Designing a helical minibinder against a Parcubacteria nucleotidyl transferase domain

A binder for this site has to satisfy a chemically mixed surface. Exposed aromatic rings, which favor being covered, lie among acidic and basic side chains, which are costly to remove from water unless they receive a polar partner. The surface belongs to a polymerase nucleotidyl transferase domain-containing protein from the Parcubacteria group, and the sequence used may represent just one domain of it. All structures and binding effects described here are inferred by computation, and none has been measured.

Target sequence: MSQLSKQDKNALDEFKKKLADSSKYDLPNLILFGSKARGNARKNSDLDLLIIFKKLTPQKRWLVSDLATEIFLEREIDISPHVYSKKEYEDFLKLQTPFTLSIKKEGITV

The starting design, a minibinder of 69 residues: MEDLSREELEEMLRVIRKARHRNEKELAFALEMAGVGSEETEETVAFLRKYRAFLRAYERLLERLIAEQ

Folding the sequences together gives this model.
Amino acid sequence: MSQLSKQDKNALDEFKKKLADSSKYDLPNLILFGSKARGNARKNSDLDLLIIFKKLTPQKRWLVSDLATEIFLEREIDISPHVYSKKEYEDFLKLQTPFTLSIKKEGITV
Amino acid sequence: MEDLSREELEEMLRVIRKARHRNEKELAFALEMAGVGSEETEETVAFLRKYRAFLRAYERLLERLIAEQ
């Protein structure tokens, strides 16, 4: 189903580890969506990640942005994050936007 | 500084332009969701705009440094 290369998986593992190291008491849920989740990714397609923290702080927002750039610098894997609180995510699920429909239809917890 | 080659500056610019693309994509989705109008959604949009301003400033700095080579 998902179209994750070995390099994609390694980048995700590192990304998750660094998030866990920096987010002691609030480990985020990560949901892969987009073309990599559908299995029709083009060469060099982004890894589209929904990142859901129970409680969101400015520090966590900066951390995610910095980590995405760091992973790109180190591994040439383009992680495209979409960071939301659990409350925001629950509110989004009530909407019927292309974004939320994509998550519901094709999202893969990683 | 004179310690950064043109090649190094161009790589930094490439990385920053990728970050700008990710930020614009994320901001576009957040604005689409902002129809709910929650305080938390407003904070998300505000952060993404601040980060956009940072990235734009950094891009302009790199472009100027490259032009001065």

The binder meets the target with two helices. Helix 1 runs from the target's Phe72, past Asp46 and Asp48 and along the strand carrying His82, to Phe92 and Phe99. Helix 2 returns past the target's Glu88 toward Arg61 and Trp62. A script chooses the substitutions, all of them in the binder, and each round is compared with the working design, meaning the best one so far.

Round 1. The substitution p.Val36Gly, at the end of helix 1, leaves predicted affinity essentially unchanged. Valine rests against the target's Leu95, whereas glycine, with no side chain, only grazes it. This small hydrophobic contact apparently contributes little, and the working design keeps its valine.

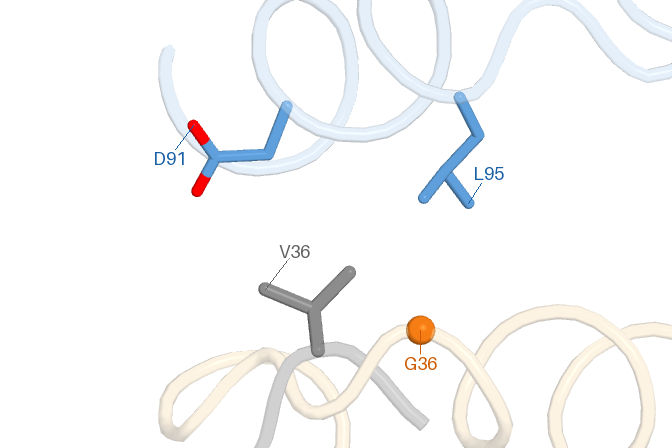
The p.Val36Gly substitution beside target Asp91 and Leu95, with the old side chain in gray, the new one in orange and target residues in blue. These views use one predicted model apiece and draw its polar contacts as dashes; the text follows the consensus of the predictions, so the two can differ.

Round 2. With p.Thr41Ser, early in helix 2, the design is predicted to bind about as well as before. The backbone of Thr41 makes a hydrogen bond to the target's Glu88, while serine just brushes Glu88 and Phe92. Neither that bond nor the threonine methyl group seems critical. Thr41 stays.

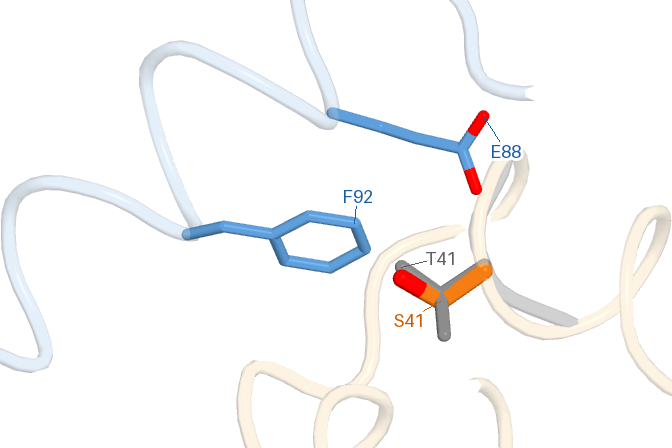
Binder p.Thr41Ser shown with target Glu88 and Phe92.

Round 3. The helix 1 substitution p.Met33Val increases predicted affinity. Methionine lies against the target's Phe92, Thr97 and Phe99; valine keeps Phe92 and sits against Tyr84. A short, branched side chain has less flexibility to lose on binding and may let the helix settle more snugly into this aromatic patch. Val33 enters the working design.

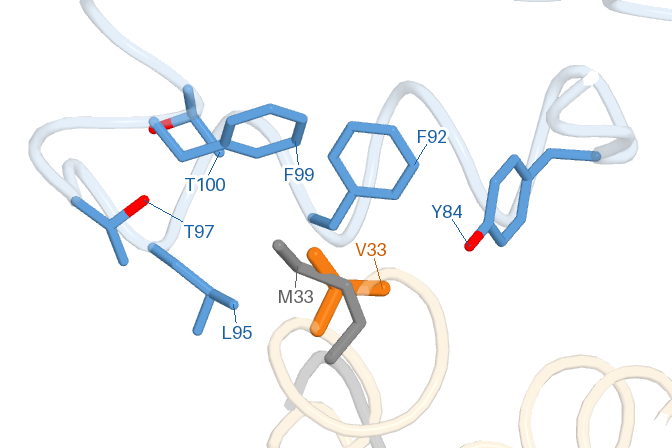
Binder p.Met33Val among target Tyr84, Phe92, Leu95, Thr97, Phe99 and Thr100.

Round 4. Introducing p.Phe47Leu in helix 2 lowers predicted affinity sharply. The phenyl ring lies against the target's Arg61 and Trp62, but leucine hardly reaches Arg61 and loses Trp62. Helix 1 also rearranges its contacts: binder Arg22 gives up its salt bridge to target Asp78, and binder His21 gains a hydrogen bond to target Asp46. The penalty may therefore involve the seating of the whole binder as well as the local fit. Phe47 is retained.

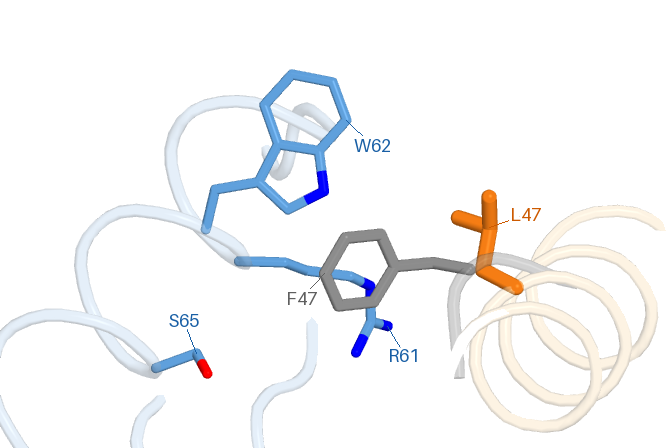
Binder p.Phe47Leu with target Arg61, Trp62 and Ser65.

Round 5. The helix 2 variant p.Thr41Tyr comes out level in the prediction. Tyrosine leans against the target's Glu88, replacing the backbone hydrogen bond seen with threonine. Since a smaller and a much larger residue are both tolerated, position 41 probably has room to spare and little to gain. The working design is unchanged.

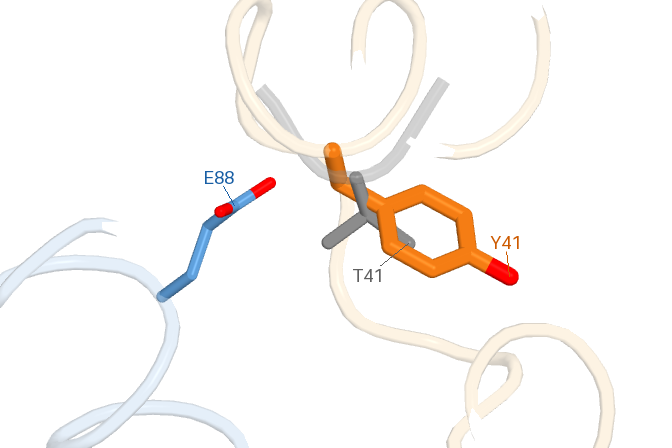
Binder p.Thr41Tyr next to target Glu88.

Round 6. In helix 2, p.Phe47Gln makes no appreciable difference in silico. Glutamine leaves the target's Arg61 and Trp62 and touches Pro58 instead. Meanwhile binder Glu26 forms a salt bridge with Arg61 and binder Thr44 moves against it, which may compensate. An aromatic ring is evidently not obligatory here. The Arg22 salt bridge to target Asp78 disappears again, so its loss alone cannot explain the leucine result. The working design keeps phenylalanine.

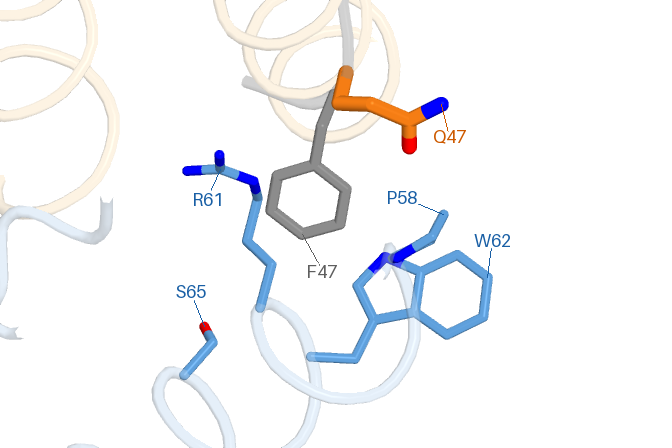
Binder p.Phe47Gln with target Pro58, Arg61, Trp62 and Ser65.

Round 7. A design carrying p.Lys18Leu in helix 1 is predicted to bind more weakly. Both side chains cover the target's Phe72, but leucine removes a positive charge near Asp78, the lysine's salt-bridge partner in the starting model. Binder Arg14 also loses its salt bridge to target Glu76, and binder Val15 leaves Phe72. A new hydrogen bond from binder Tyr51 to target Ser65 does not make up the difference. Hydrophobic contact alone seems insufficient at this acidic edge, and Lys18 stays.

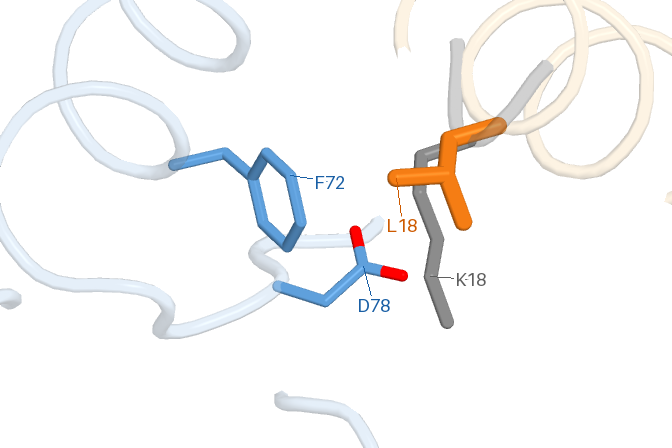
Binder p.Lys18Leu beside target Phe72 and Asp78.

Round 8. Together, p.Lys25Leu in helix 1 and p.Ser38Tyr in the connecting loop come out far behind in the prediction. Lys25 forms salt bridges with the target's Asp46 and Asp48, while Ser38 has no consistent partner. The variant cannot be placed reliably on the target, so there are no new contacts to interpret. Loss of the charge pairing is a plausible cause, but this round cannot separate the two substitutions. Neither is kept.

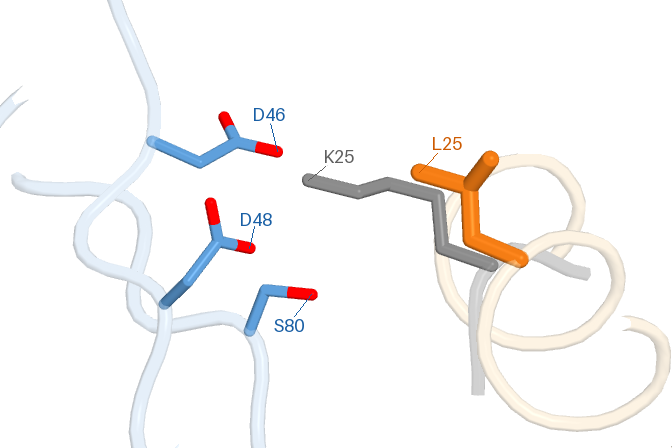
Binder p.Lys25Leu with target Asp46, Asp48 and Ser80.

Round 9. On its own, p.Lys25Glu causes a large drop in predicted affinity. Again no dependable binding arrangement emerges. In the original orientation, this helix 1 carboxylate would face the target's Asp46 and Asp48, presumably turning attraction into repulsion. The lysine remains.

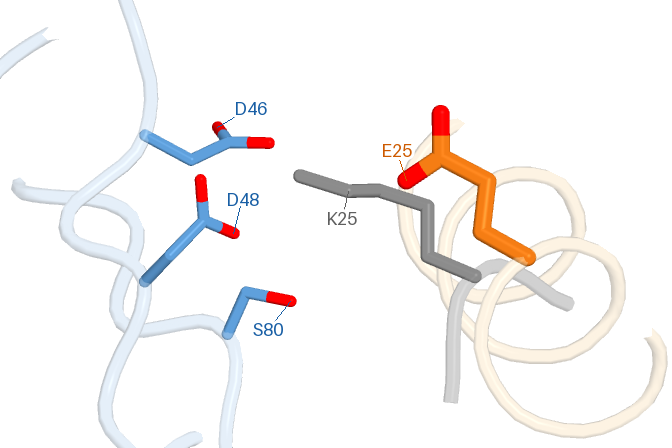
Binder p.Lys25Glu with target Asp46, Asp48 and Ser80.

Round 10. At the same position, p.Lys25Gln underperforms severely in silico, and its placement on the target is likewise uncertain. Glutamine is polar, neutral and able to donate hydrogen bonds, so avoiding repulsion is apparently not enough. The simplest reading of the leucine, glutamate and glutamine variants is that the target's Asp46 and Asp48 need a positive partner. Lys25 is kept.

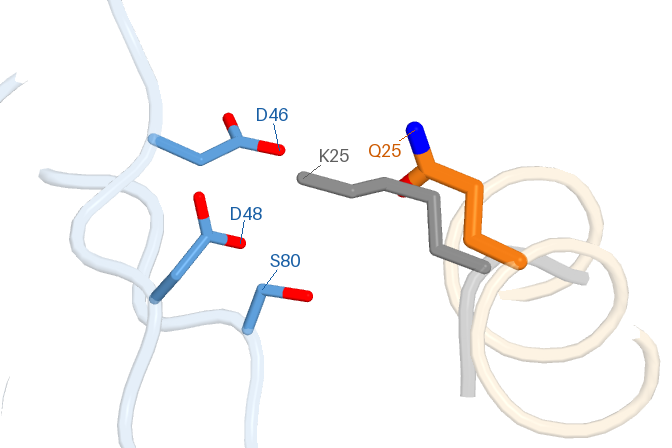
Binder p.Lys25Gln with target Asp46, Asp48 and Ser80.

Round 11. With p.Tyr51Arg in helix 2, the binder is predicted to bind more tightly. Tyrosine lies against the target's Trp62 and Ser65. Arginine preserves the Trp62 contact and adds a hydrogen bond to the backbone of Arg61; its long chain and flat, charged tip are well suited to lying along an indole while reaching a carbonyl. Elsewhere, binder Glu40 gains a salt bridge to target Lys87, and binder Arg22 trades its pairing with target Asp78 for a hydrogen bond to the Ser65 backbone. The gain may be shared among these changes. Arg51 joins Val33 in the working design.

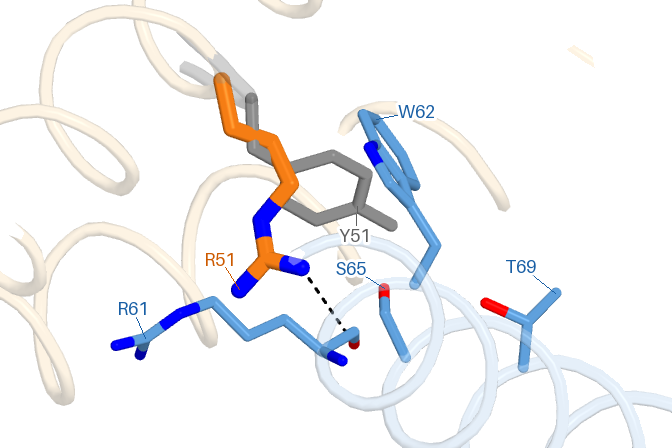
Binder p.Tyr51Arg with target Arg61, Trp62, Ser65 and Thr69.

Round 12. The helix 2 substitution p.Phe47Trp is predicted to bind much worse. Phenylalanine now touches the target's Pro58, Arg61 and Trp62, and tryptophan retains only Arg61 and Trp62. Binder Arg51 switches from the target's Arg61 backbone to Ser65, and the new Arg22 and Glu40 interactions of round 11 vanish. The larger ring may disturb the seating of the helices. Neither size nor hydrophobicity alone explains position 47, since leucine is also penalized and glutamine is tolerated. Phe47 stays.

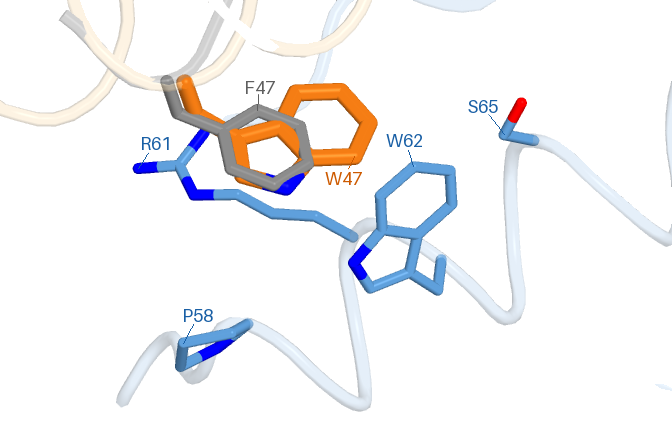
Binder p.Phe47Trp with target Pro58, Arg61, Trp62 and Ser65.

Round 13. Predicted affinity holds steady with p.Lys18Arg in helix 1. In the current working design, lysine lies across the target's Phe72 and forms a salt bridge with Asp78, and arginine does the same. Set beside the leucine result, this suggests that the position wants a hydrocarbon stem ending in a positive charge, which either residue supplies. Lysine is left in place.

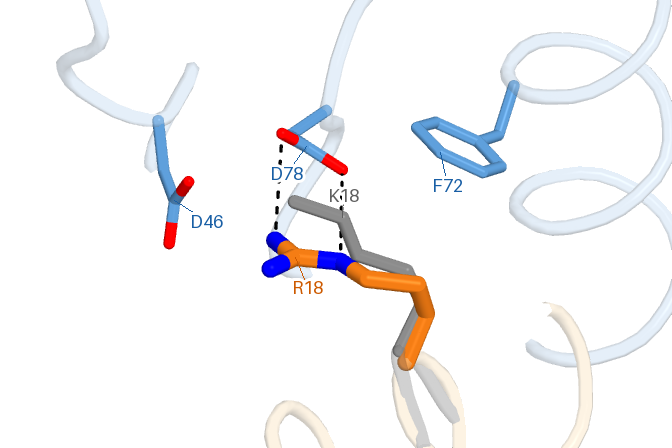
Binder p.Lys18Arg near target Asp46, Phe72 and Asp78.

Round 14. Combining p.Glu26Tyr in helix 1 with p.Glu40Ile in helix 2 decreases predicted affinity greatly. Tyr26 keeps the glutamate's contact with target His82 and its hydrogen bond to the Val83 backbone, and spreads over Pro81, Val83 and Tyr84. Ile40 stays against target Lys87 and Glu88 and reaches Asp91, but cannot form the salt bridge with Lys87. Binder Ala30 also loses its backbone hydrogen bond to target Tyr84, and binder Val33 parts from target Phe99. Extra bulk along the strand, or a nonpolar group among charges, could be responsible. Neither substitution is tested alone, and both are discarded.

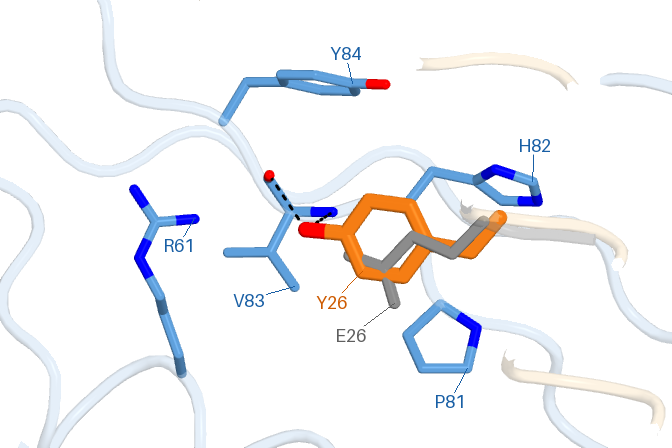
Binder p.Glu26Tyr with target Arg61, Pro81, His82, Val83 and Tyr84.

Round 15. The pair p.Ala30Met in helix 1 and p.Phe47Asp in helix 2 falls far behind in the prediction, yielding no trustworthy model of the complex. Ala30 sits close enough to the target's Tyr84 for a backbone hydrogen bond, so methionine might crowd it. Aspartate would put a short, charged group where the phenyl ring covers the target's Pro58, Arg61 and Trp62. Either could be at fault, and the working design takes neither.

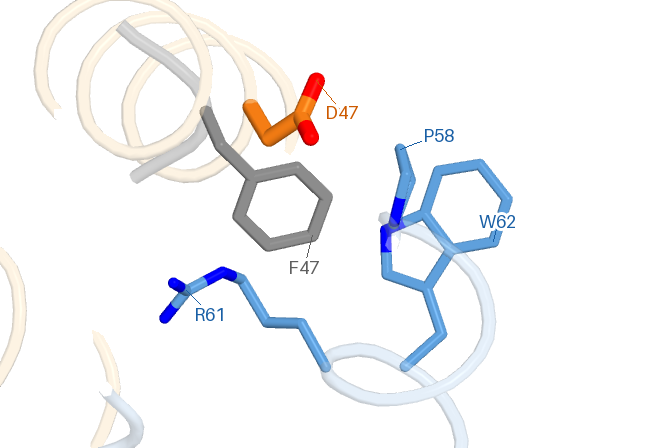
Binder p.Phe47Asp with target Pro58, Arg61 and Trp62.

Round 16. A design with p.Val15Gly and p.Phe29Met, both in helix 1, outperforms the working design in silico. Val15 touches the target's Leu73, whereas glycine only skims Thr69 and Leu73. Met29 keeps the phenylalanine's contacts with target His82 and Phe99 but gives up target Phe33. Binder Glu11 now reaches target Leu73, and binder Arg22 gains a hydrogen bond to target Ser65 and lies against Thr69, although Glu40 loses its salt bridge to target Lys87. Less bulk and more flexibility may let helix 1 settle more closely, but the credit cannot be divided between the substitutions. Both are carried forward.

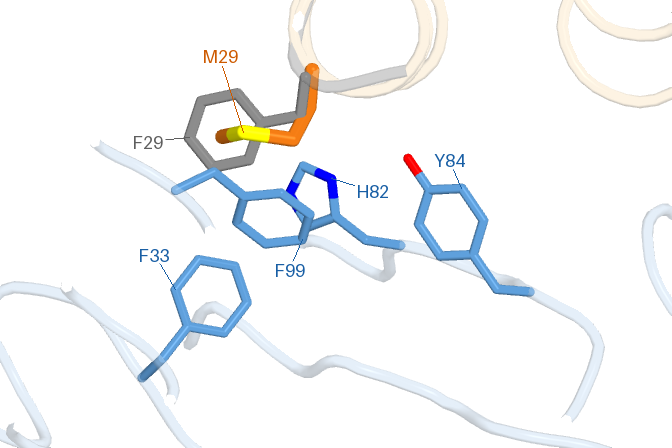
Binder p.Phe29Met with target Phe33, His82, Tyr84 and Phe99.

Round 17. Pairing p.Gly35Lys in helix 1 with p.Glu40Asp in helix 2 has no clear effect on predicted binding. Position 35 makes no lasting target contact with either residue. The shorter Asp40 still touches the target's Glu88 and loses the Ser85 hydrogen bond and the Lys87 contact, but it also escapes the close approach of like charges with Glu88. Binder Glu32 loses its hydrogen bonds to target Thr97 and the Phe99 backbone, while binder Arg14 and Thr41 gain contacts with target Leu73 and Glu88, respectively. These gains and losses may cancel. Neither substitution is adopted.

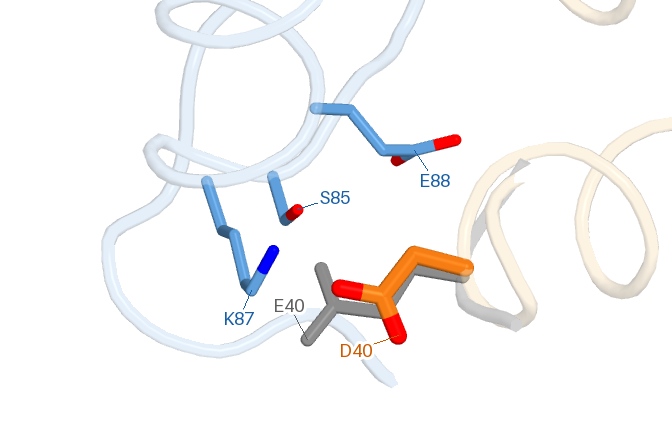
Binder p.Glu40Asp with target Ser85, Lys87 and Glu88.

The best design overall is that of round 16, carrying p.Val15Gly, p.Phe29Met, p.Met33Val and p.Tyr51Arg. It is predicted to bind far better than the starting design, and its interface is modelled with confidence.

Final sequence: MEDLSREELEEMLRGIRKARHRNEKELAMALEVAGVGSEETEETVAFLRKRRAFLRAYERLLERLIAEQ

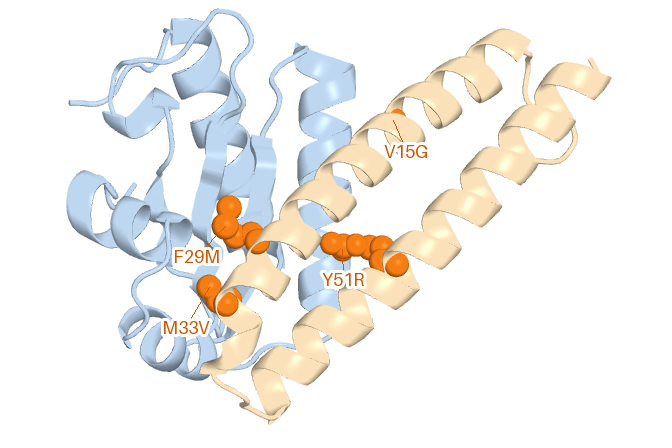
The whole final complex, with the target in pale blue, the binder in pale orange and the side chains that differ from the start as orange spheres.

What the predictions favor most clearly is positive charge along helix 1, facing the target's acidic residues. Binder Lys25 pairs with target Asp46 and Asp48, and every variant lacking it loses a reliable placement. Position 18 takes lysine or arginine to cover target Phe72 and reach Asp78. Binder Arg14 and Arg22, never varied, add a salt bridge to target Glu76 and hydrogen bonds to Ser65 and Thr69.

Further along, the models favor modest side chains against the target's aromatic patch: valine at binder position 33 against Tyr84, Phe92 and Phe99, and methionine at 29 against His82 and Phe99, the latter tested only with Gly15. Binder Glu26 and Ala30 supply hydrogen bonds to target Val83 and Tyr84. On helix 2, the predictions favor arginine at 51, between the target's Trp62 and the Arg61 backbone, and phenylalanine at 47, where glutamine proved comparable before Arg51 was introduced. Binder positions 36 and 41 appear permissive.

The predictions argue against neutral or acidic residues at 25, leucine at 18, and leucine or tryptophan at 47, as well as the combinations Tyr26 with Ile40 and Met30 with Asp47. Across this site, matched charges and a close fit do more for predicted affinity than added hydrophobic bulk.